# Reading a Nanobody Interface on a Bacteroidota Dehydratase

The target, 3-hydroxyacyl-ACP dehydratase from Bacteroidota: MLLINDFFYLQSSSHTDGTIAAQLRLNAAHRIFEGHFPGQPVVPGVCMVQIIKEILEAALGKTLQLRKADHIKFLAVIDPQKSADVDAAIRYTCSEDIYEVTASLFKEGTVYVKLRGNFTVSGRSS

The starting binder, a 114-residue nanobody: QVQLVESGGGLVQVGGSLRLSCVVSGSFYNLPFIGWYRQAPGKRREMVADIFVIDDINYAGSVKGRFTISRDNAKKTSYLQMNNVKPEDTGVYYCRLIRPNDYWGQGTQVTVSS

Backbone model:
């Protein structure tokens, strides 16, 4: 499922030397928040991981699949009504079409999620 | 709004040690992404070390075991401890903060003499 330009919008980004930094804005009116949760919108953890994946794909110009998650830590809840602006940071190295990735979603002093794992190119073979 | 100021560069003998500091001005609570880069004459700027998010520290292969990056959030400062320096470590060292704009310091010269 594609979240970019629907669940979130990429406001700015940079990509230099295997490091991606981005500012994104959540669509606080998205229908996902009607079910998760009524009266108290919370970004689902799977959406946080998908956001990281889609930002990485956009920066690389590739379609990726999360092959292995060594660690995923959900450290704080994202309430889009309190802040629709979220920062992302992704660091990767690549060897033989395997991308070793460390990534986070955060805002100011709050880290929402940390992910360490690897992605492989999917869809078309590289 | 955000300024990065490196200090601690200078002349150091082969095998010696030097500690670089990068002070970040402006709002700074948890620095999720700070790094050190260097540029030797006639070469491209290269990553030396960084701290990504809270605990993901990475080093260039050429400095592993000799250099240590750290940070002190109370002082808004990142450090690069350079031990057992070699002639190839000579260059201008830059502090970098990415959020999401690239912020670079002015650089501090490190010269390794034999």

The site lay mostly on the target's strands, where small residues such as Ala21 and Ala89 sat among charged ones such as Asp87, Arg91 and Lys114. All three nanobody CDR loops reached it. Numbering is sequential along each chain, without an antibody scheme.

Every structure and binding outcome here was computed, so experiments might tell a different story. Each design was compared with the parent sequence, meaning the best one so far.

## 1. Y29F

Y29F left predicted binding about the same and was not kept. In CDR1, Tyr29 had only grazed target Gly109, and phenylalanine made no steady contact, suggesting that the hydroxyl contributed little.

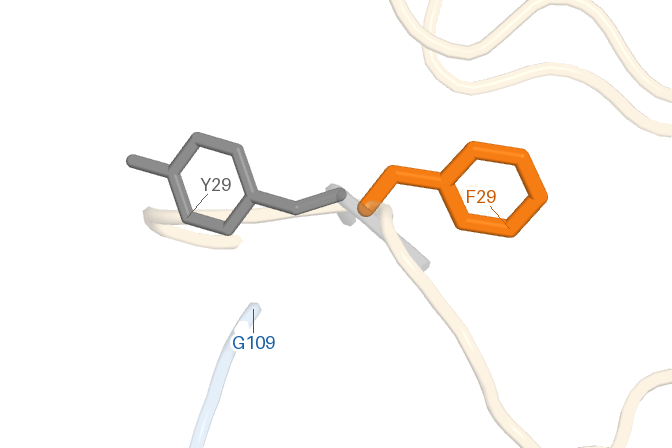
Y29F near target Gly109, with the old side chain gray, the new one orange and target residues blue. Only one of the repeated predictions is pictured each time, with dashes for its possible hydrogen bonds; a bond that most other predictions lack is treated as absent in the text.

## 2. D50P

D50P made a far poorer predicted binder. Asp50 in CDR2 had formed a salt bridge with target Arg91. Proline removes that charge and constrains the backbone, and either might explain why no reliable pose emerged.

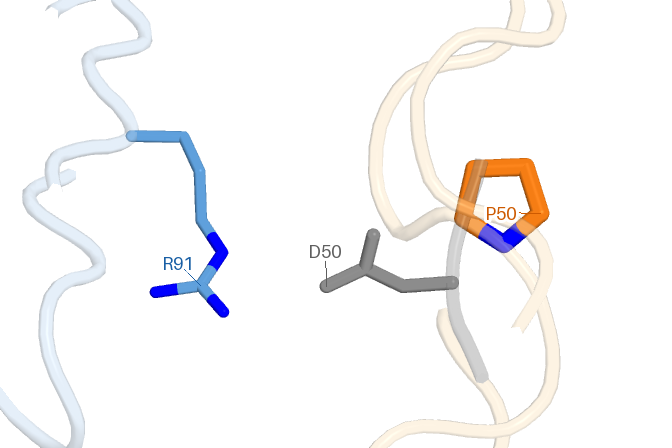
D50P beside target Arg91.

## 3. D50R/D55G

The calculation strongly disfavored D50R/D55G. These CDR2 aspartates had paired with target Arg91 and Lys114, respectively. The model could not place the new binder with confidence, plausibly because both partners lost their countercharge and Arg91 now faced another positive residue.

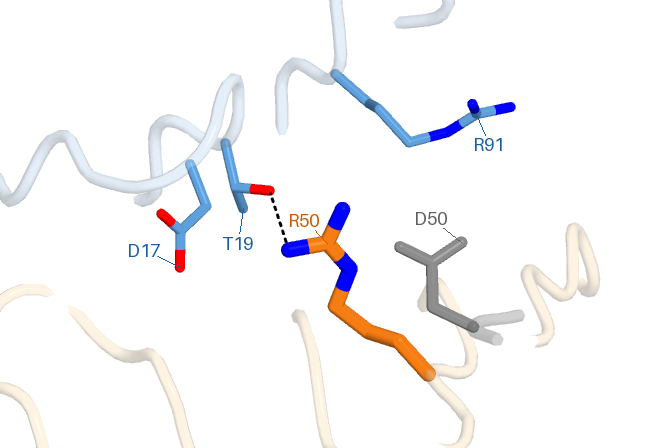
D50R with target Asp17, Thr19 and Arg91.

## 4. D55E/R96I

D55E/R96I underperformed badly in silico, again with no dependable pose. Glutamate kept the charge that had paired with target Lys114 but lengthened its reach. In CDR3, isoleucine could not reproduce Arg96's hydrogen bond to target Thr16. Either substitution could have been responsible.

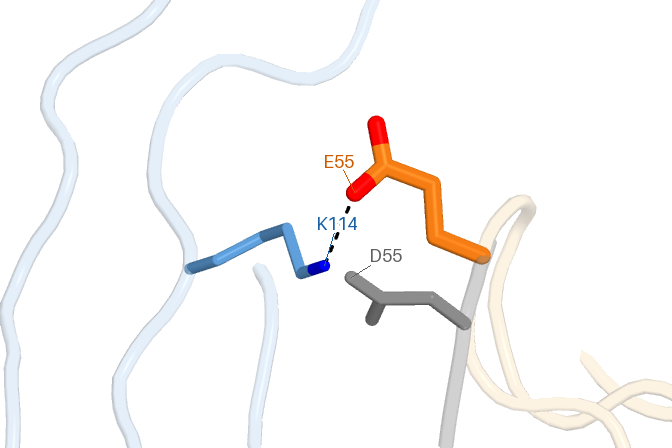
D55E beside target Lys114.

## 5. P32A

With P32A, the modelled interaction got stronger, and this became the parent sequence. Pro32 in CDR1 had rested on target Phe106, whereas alanine met target Ala21 in a shifted pose.

Binder Tyr29, Val53 and Ile54 gained packing against target Glu108, Phe106 and Gly109, respectively, while binder Ile98 lost its packing on Ala21. Removing the rigid ring may have let the loops settle differently.

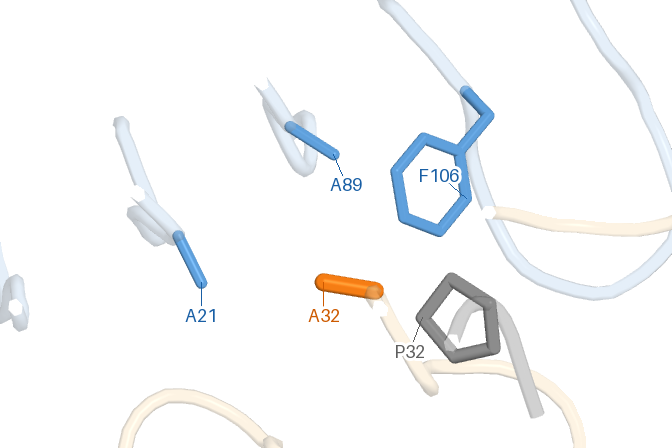
P32A with target Ala21, Ala89 and Phe106, the old binder overlaid on the new pose.

## 6. L31F/V53L

L31F/V53L weakened the modelled interaction. Leu31 in CDR1 had brushed target Phe106, and phenylalanine found no steady partner. In CDR2, Val53 had lain against target Ser104 and Phe106, but leucine kept only Ser104. Binder Tyr29 and Ile54 also lost packing, so the added bulk may have fitted poorly.

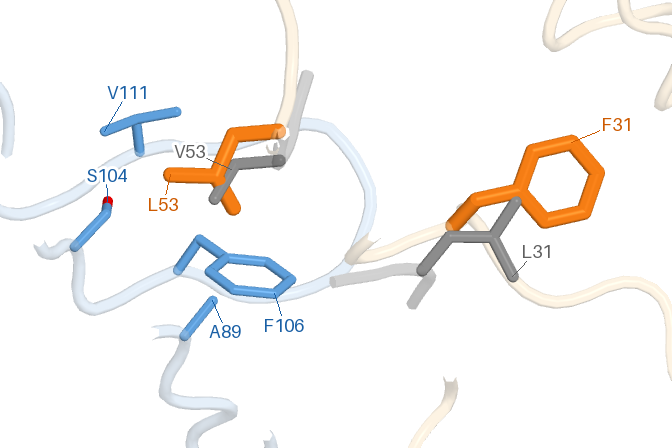
L31F/V53L with target Ser104, Phe106 and Val111.

## 7. F52L

Predicted binding fell sharply with F52L. Phe52 in CDR2 had covered target Ala89, Ile90, Arg91 and Thr102, while leucine reached only Arg91. The pose shifted, and binder Arg96 lost a salt bridge to target Asp17. A shorter, branched side chain apparently could not span this patch.

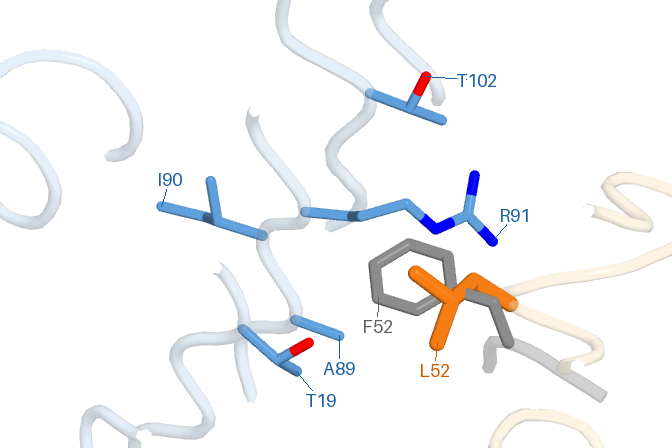
F52L with target Ala89, Ile90, Arg91 and Thr102.

## 8. F52M/D102E

F52M/D102E outperformed the parent sequence in silico and replaced it. Methionine kept the ring's packing partners and added target Ala103, perhaps because a long, flexible chain can follow the surface. Binder Phe33 also gained packing on target Thr19 and Ala89.

In CDR3, Glu102 only skimmed target Thr16, against which Asp102 had packed. The contacts point toward methionine, but neither substitution was tested alone.

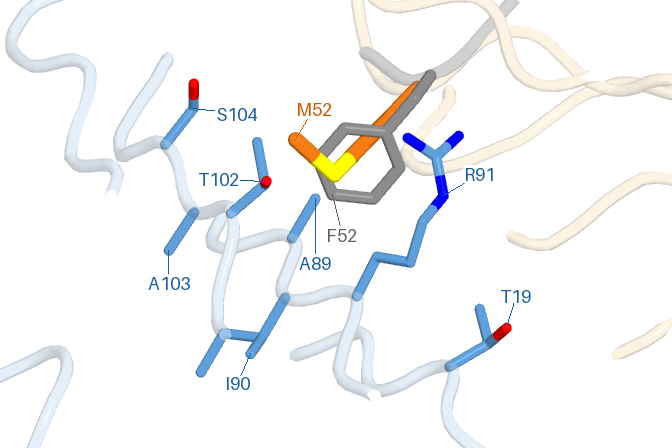
F52M with target Ala89, Ile90, Arg91, Thr102 and Ala103.

## 9. F33Y

F33Y was heavily disfavored by the calculation. Phe33 in CDR1 had nestled against target Thr19, Ala89 and Arg91, whereas tyrosine made only glancing contact with Thr19 and Arg91. Binder Asp56 also lost a salt bridge to Arg91. There may have been no room for the hydroxyl.

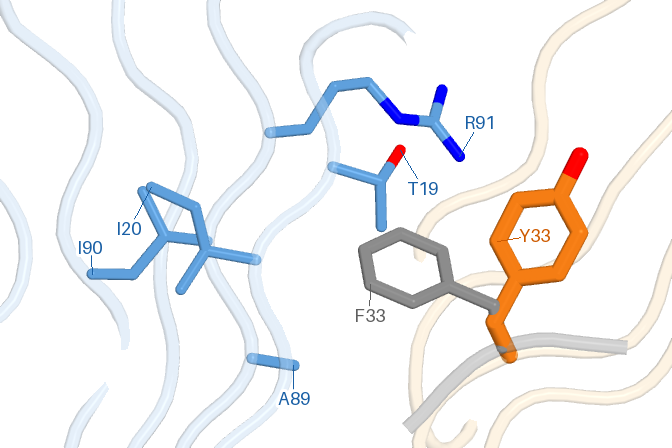
F33Y with target Thr19, Ala89 and Arg91.

## 10. N58W

N58W gave a better predicted binder and was carried forward. Asn58 in CDR2 had scarcely reached target Arg91, but tryptophan packed against it. Broad aromatic rings suit arginine's flat, charged end and hydrocarbon stem, which may explain the gain. Binder Asn30 and Tyr37 also gained hydrogen bonds to target Asp87 and Asp17, respectively.

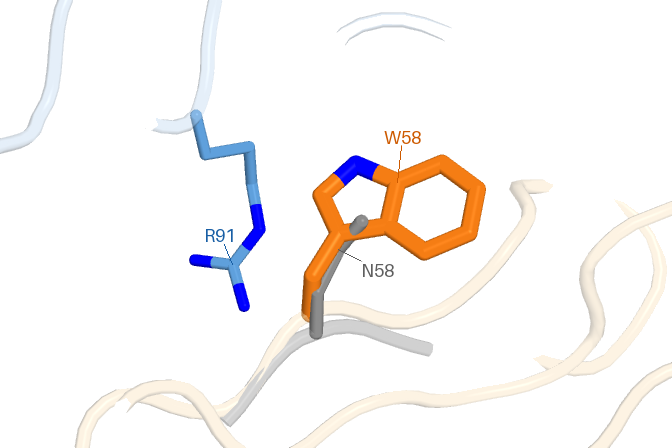
N58W beside target Arg91.

## 11. N30K/D55N

The modelled interaction became much weaker with N30K/D55N. Asn30 in CDR1 had hydrogen-bonded to target Asp87 and the Glu108 backbone, while lysine merely lay against Glu108 and Gly109. Neutral Asn55 gave up the salt bridge to target Lys114. Both losses probably could hurt, but their shares are unknown.

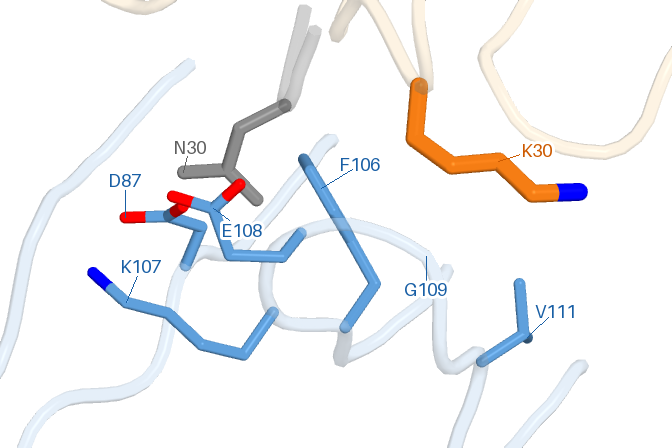
N30K with target Asp87, Phe106, Glu108 and Gly109.

## 12. I54L/D55T

I54L/D55T underperformed in silico. At CDR2 position 54, packing moved from target Val111 to Gly109, and Thr55 offered target Lys114 only a light touch in place of a salt bridge. The missing charge may have mattered, though binder Asn30 and Tyr37 also lost hydrogen bonds.

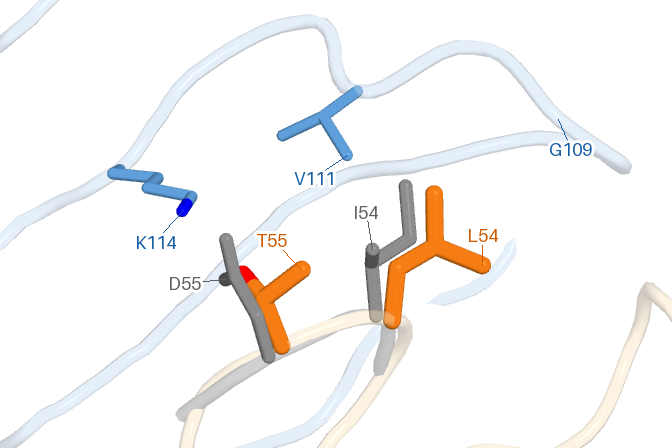
I54L/D55T with target Gly109, Val111 and Lys114.

## 13. L31H/D50N

L31H/D50N was a much poorer predicted binder. His31, like leucine, only grazed target Phe106. Asn50 reduced the salt bridge with target Arg91 to a hydrogen bond, and binder Asp55 lost its pairing with target Lys114. Alongside the earlier substitutions at position 50, this suggests that charge mattered there, although histidine may have contributed.

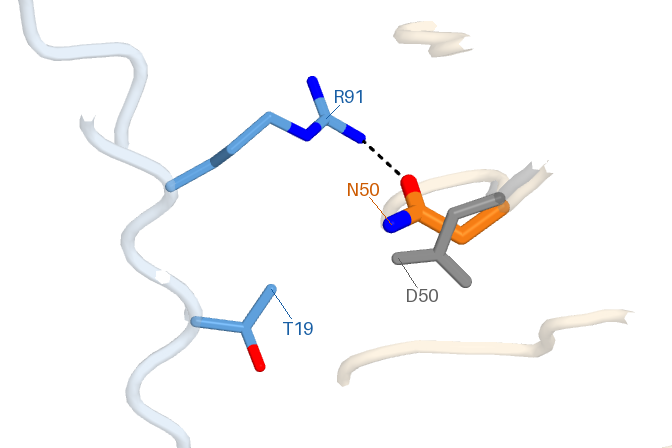
D50N with target Thr19 and Arg91.

## 14. N30S/L31I

The calculation rated N30S/L31I about level with the parent sequence, which stayed unchanged. Serine gave up asparagine's packing but preserved its hydrogen bonds to target Asp87 and the Glu108 backbone, so a small polar group seemed sufficient. Ile31, like leucine, hardly met target Phe106.

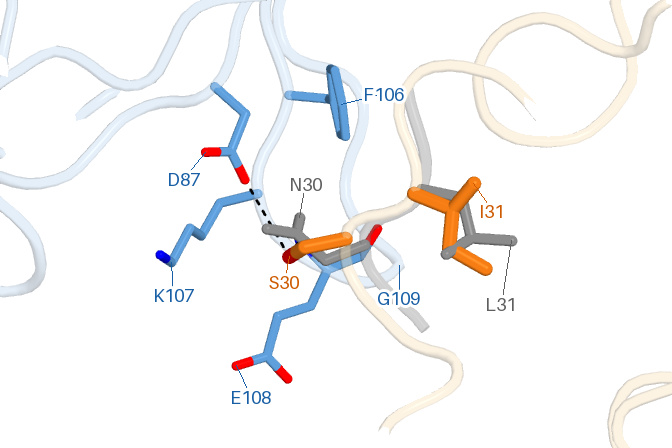
N30S/L31I with target Asp87, Phe106 and Glu108.

## 15. L31I/I98V

The calculation favored L31I/I98V, and both substitutions were kept. Ile31 remained at the edge of target Phe106. In CDR3, Ile98 had skimmed target Ser14, Thr16, Thr19 and Ala21, and the smaller valine brushed just Ser14 and Ala21.

These faint contacts do not explain the gain. Trimming may have helped other binder residues settle, since Trp58 gained packing on target Thr102 and Glu102 on target Thr16, though some hydrogen bonds disappeared.

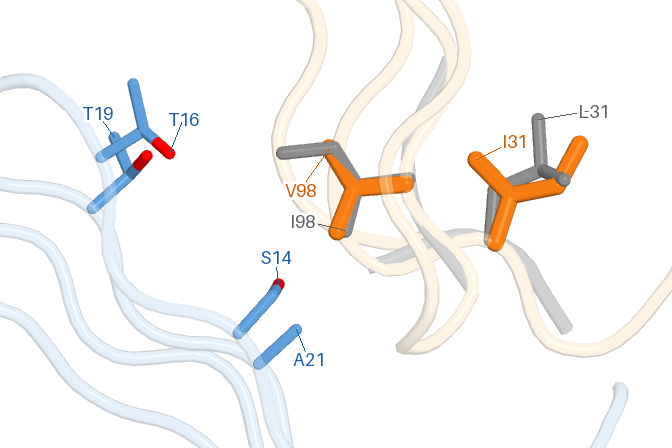
L31I/I98V with target Ser14, Thr16, Thr19 and Ala21.

## 16. F33S

F33S greatly weakened the modelled interaction. Where phenylalanine had covered target Thr19, Ala89 and Arg91, serine only brushed Thr19, and binder Met52 lost packing on target Thr102 and Ala103. Taken with F33Y, this suggests a need for a large, nonpolar, closely fitting side chain.

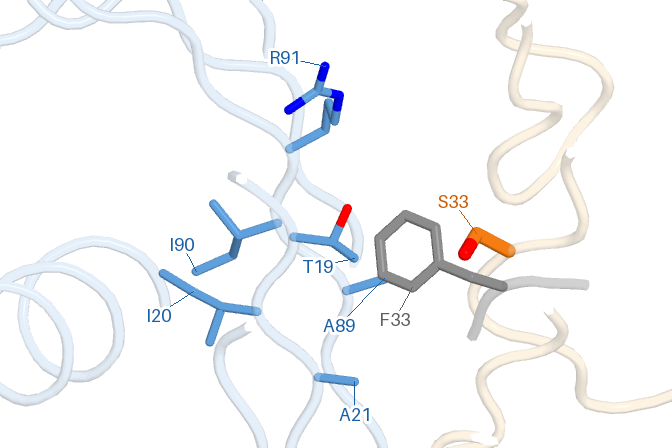
F33S with target Thr19, Ala89 and Arg91.

## What this target wants

Design 15, carrying L31I/P32A/F52M/N58W/I98V/D102E, was the best overall. It was a far better predicted binder than the starting nanobody, with a confidently modelled interface.

Its sequence: QVQLVESGGGLVQVGGSLRLSCVVSGSFYNIAFIGWYRQAPGKRREMVADIMVIDDIWYAGSVKGRFTISRDNAKKTSYLQMNNVKPEDTGVYYCRLVRPNEYWGQGTQVTVSS

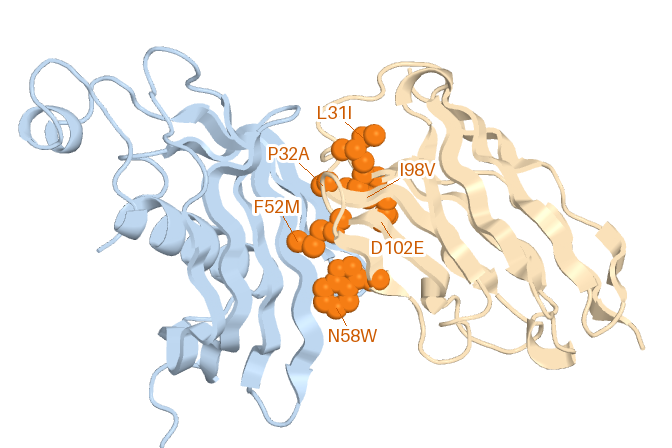
The final complex, with the target pale blue, the binder pale orange and side chains that differ from the start as orange spheres.

The predictions favor surrounding target Arg91 with a negative charge at binder position 50, phenylalanine at 33 and tryptophan at 58. Beside them, position 52 appears to need a hydrophobic side chain long enough to cover the patch around target Ala89 and Thr102, as methionine and phenylalanine did.

At the edges, the calculations favor alanine over proline at binder position 32 and accept a small hydrogen-bonding residue at 30. Binder Val53 and Ile54 supplied compact packing on target Phe106 and Gly109. In CDR3, Arg96, the Pro100 backbone and Glu102 hydrogen-bonded to target Thr19, Ser14 and Thr16, respectively, although their individual worth was not tested.

The predictions argue against removing the charge at binder position 50, putting leucine at 52, or putting tyrosine or serine at 33. Keeping Asp55 also looks prudent, with some doubt: every design that changed it underperformed in silico, but each carried a second substitution, and its salt bridge was not among the final interface's main contacts.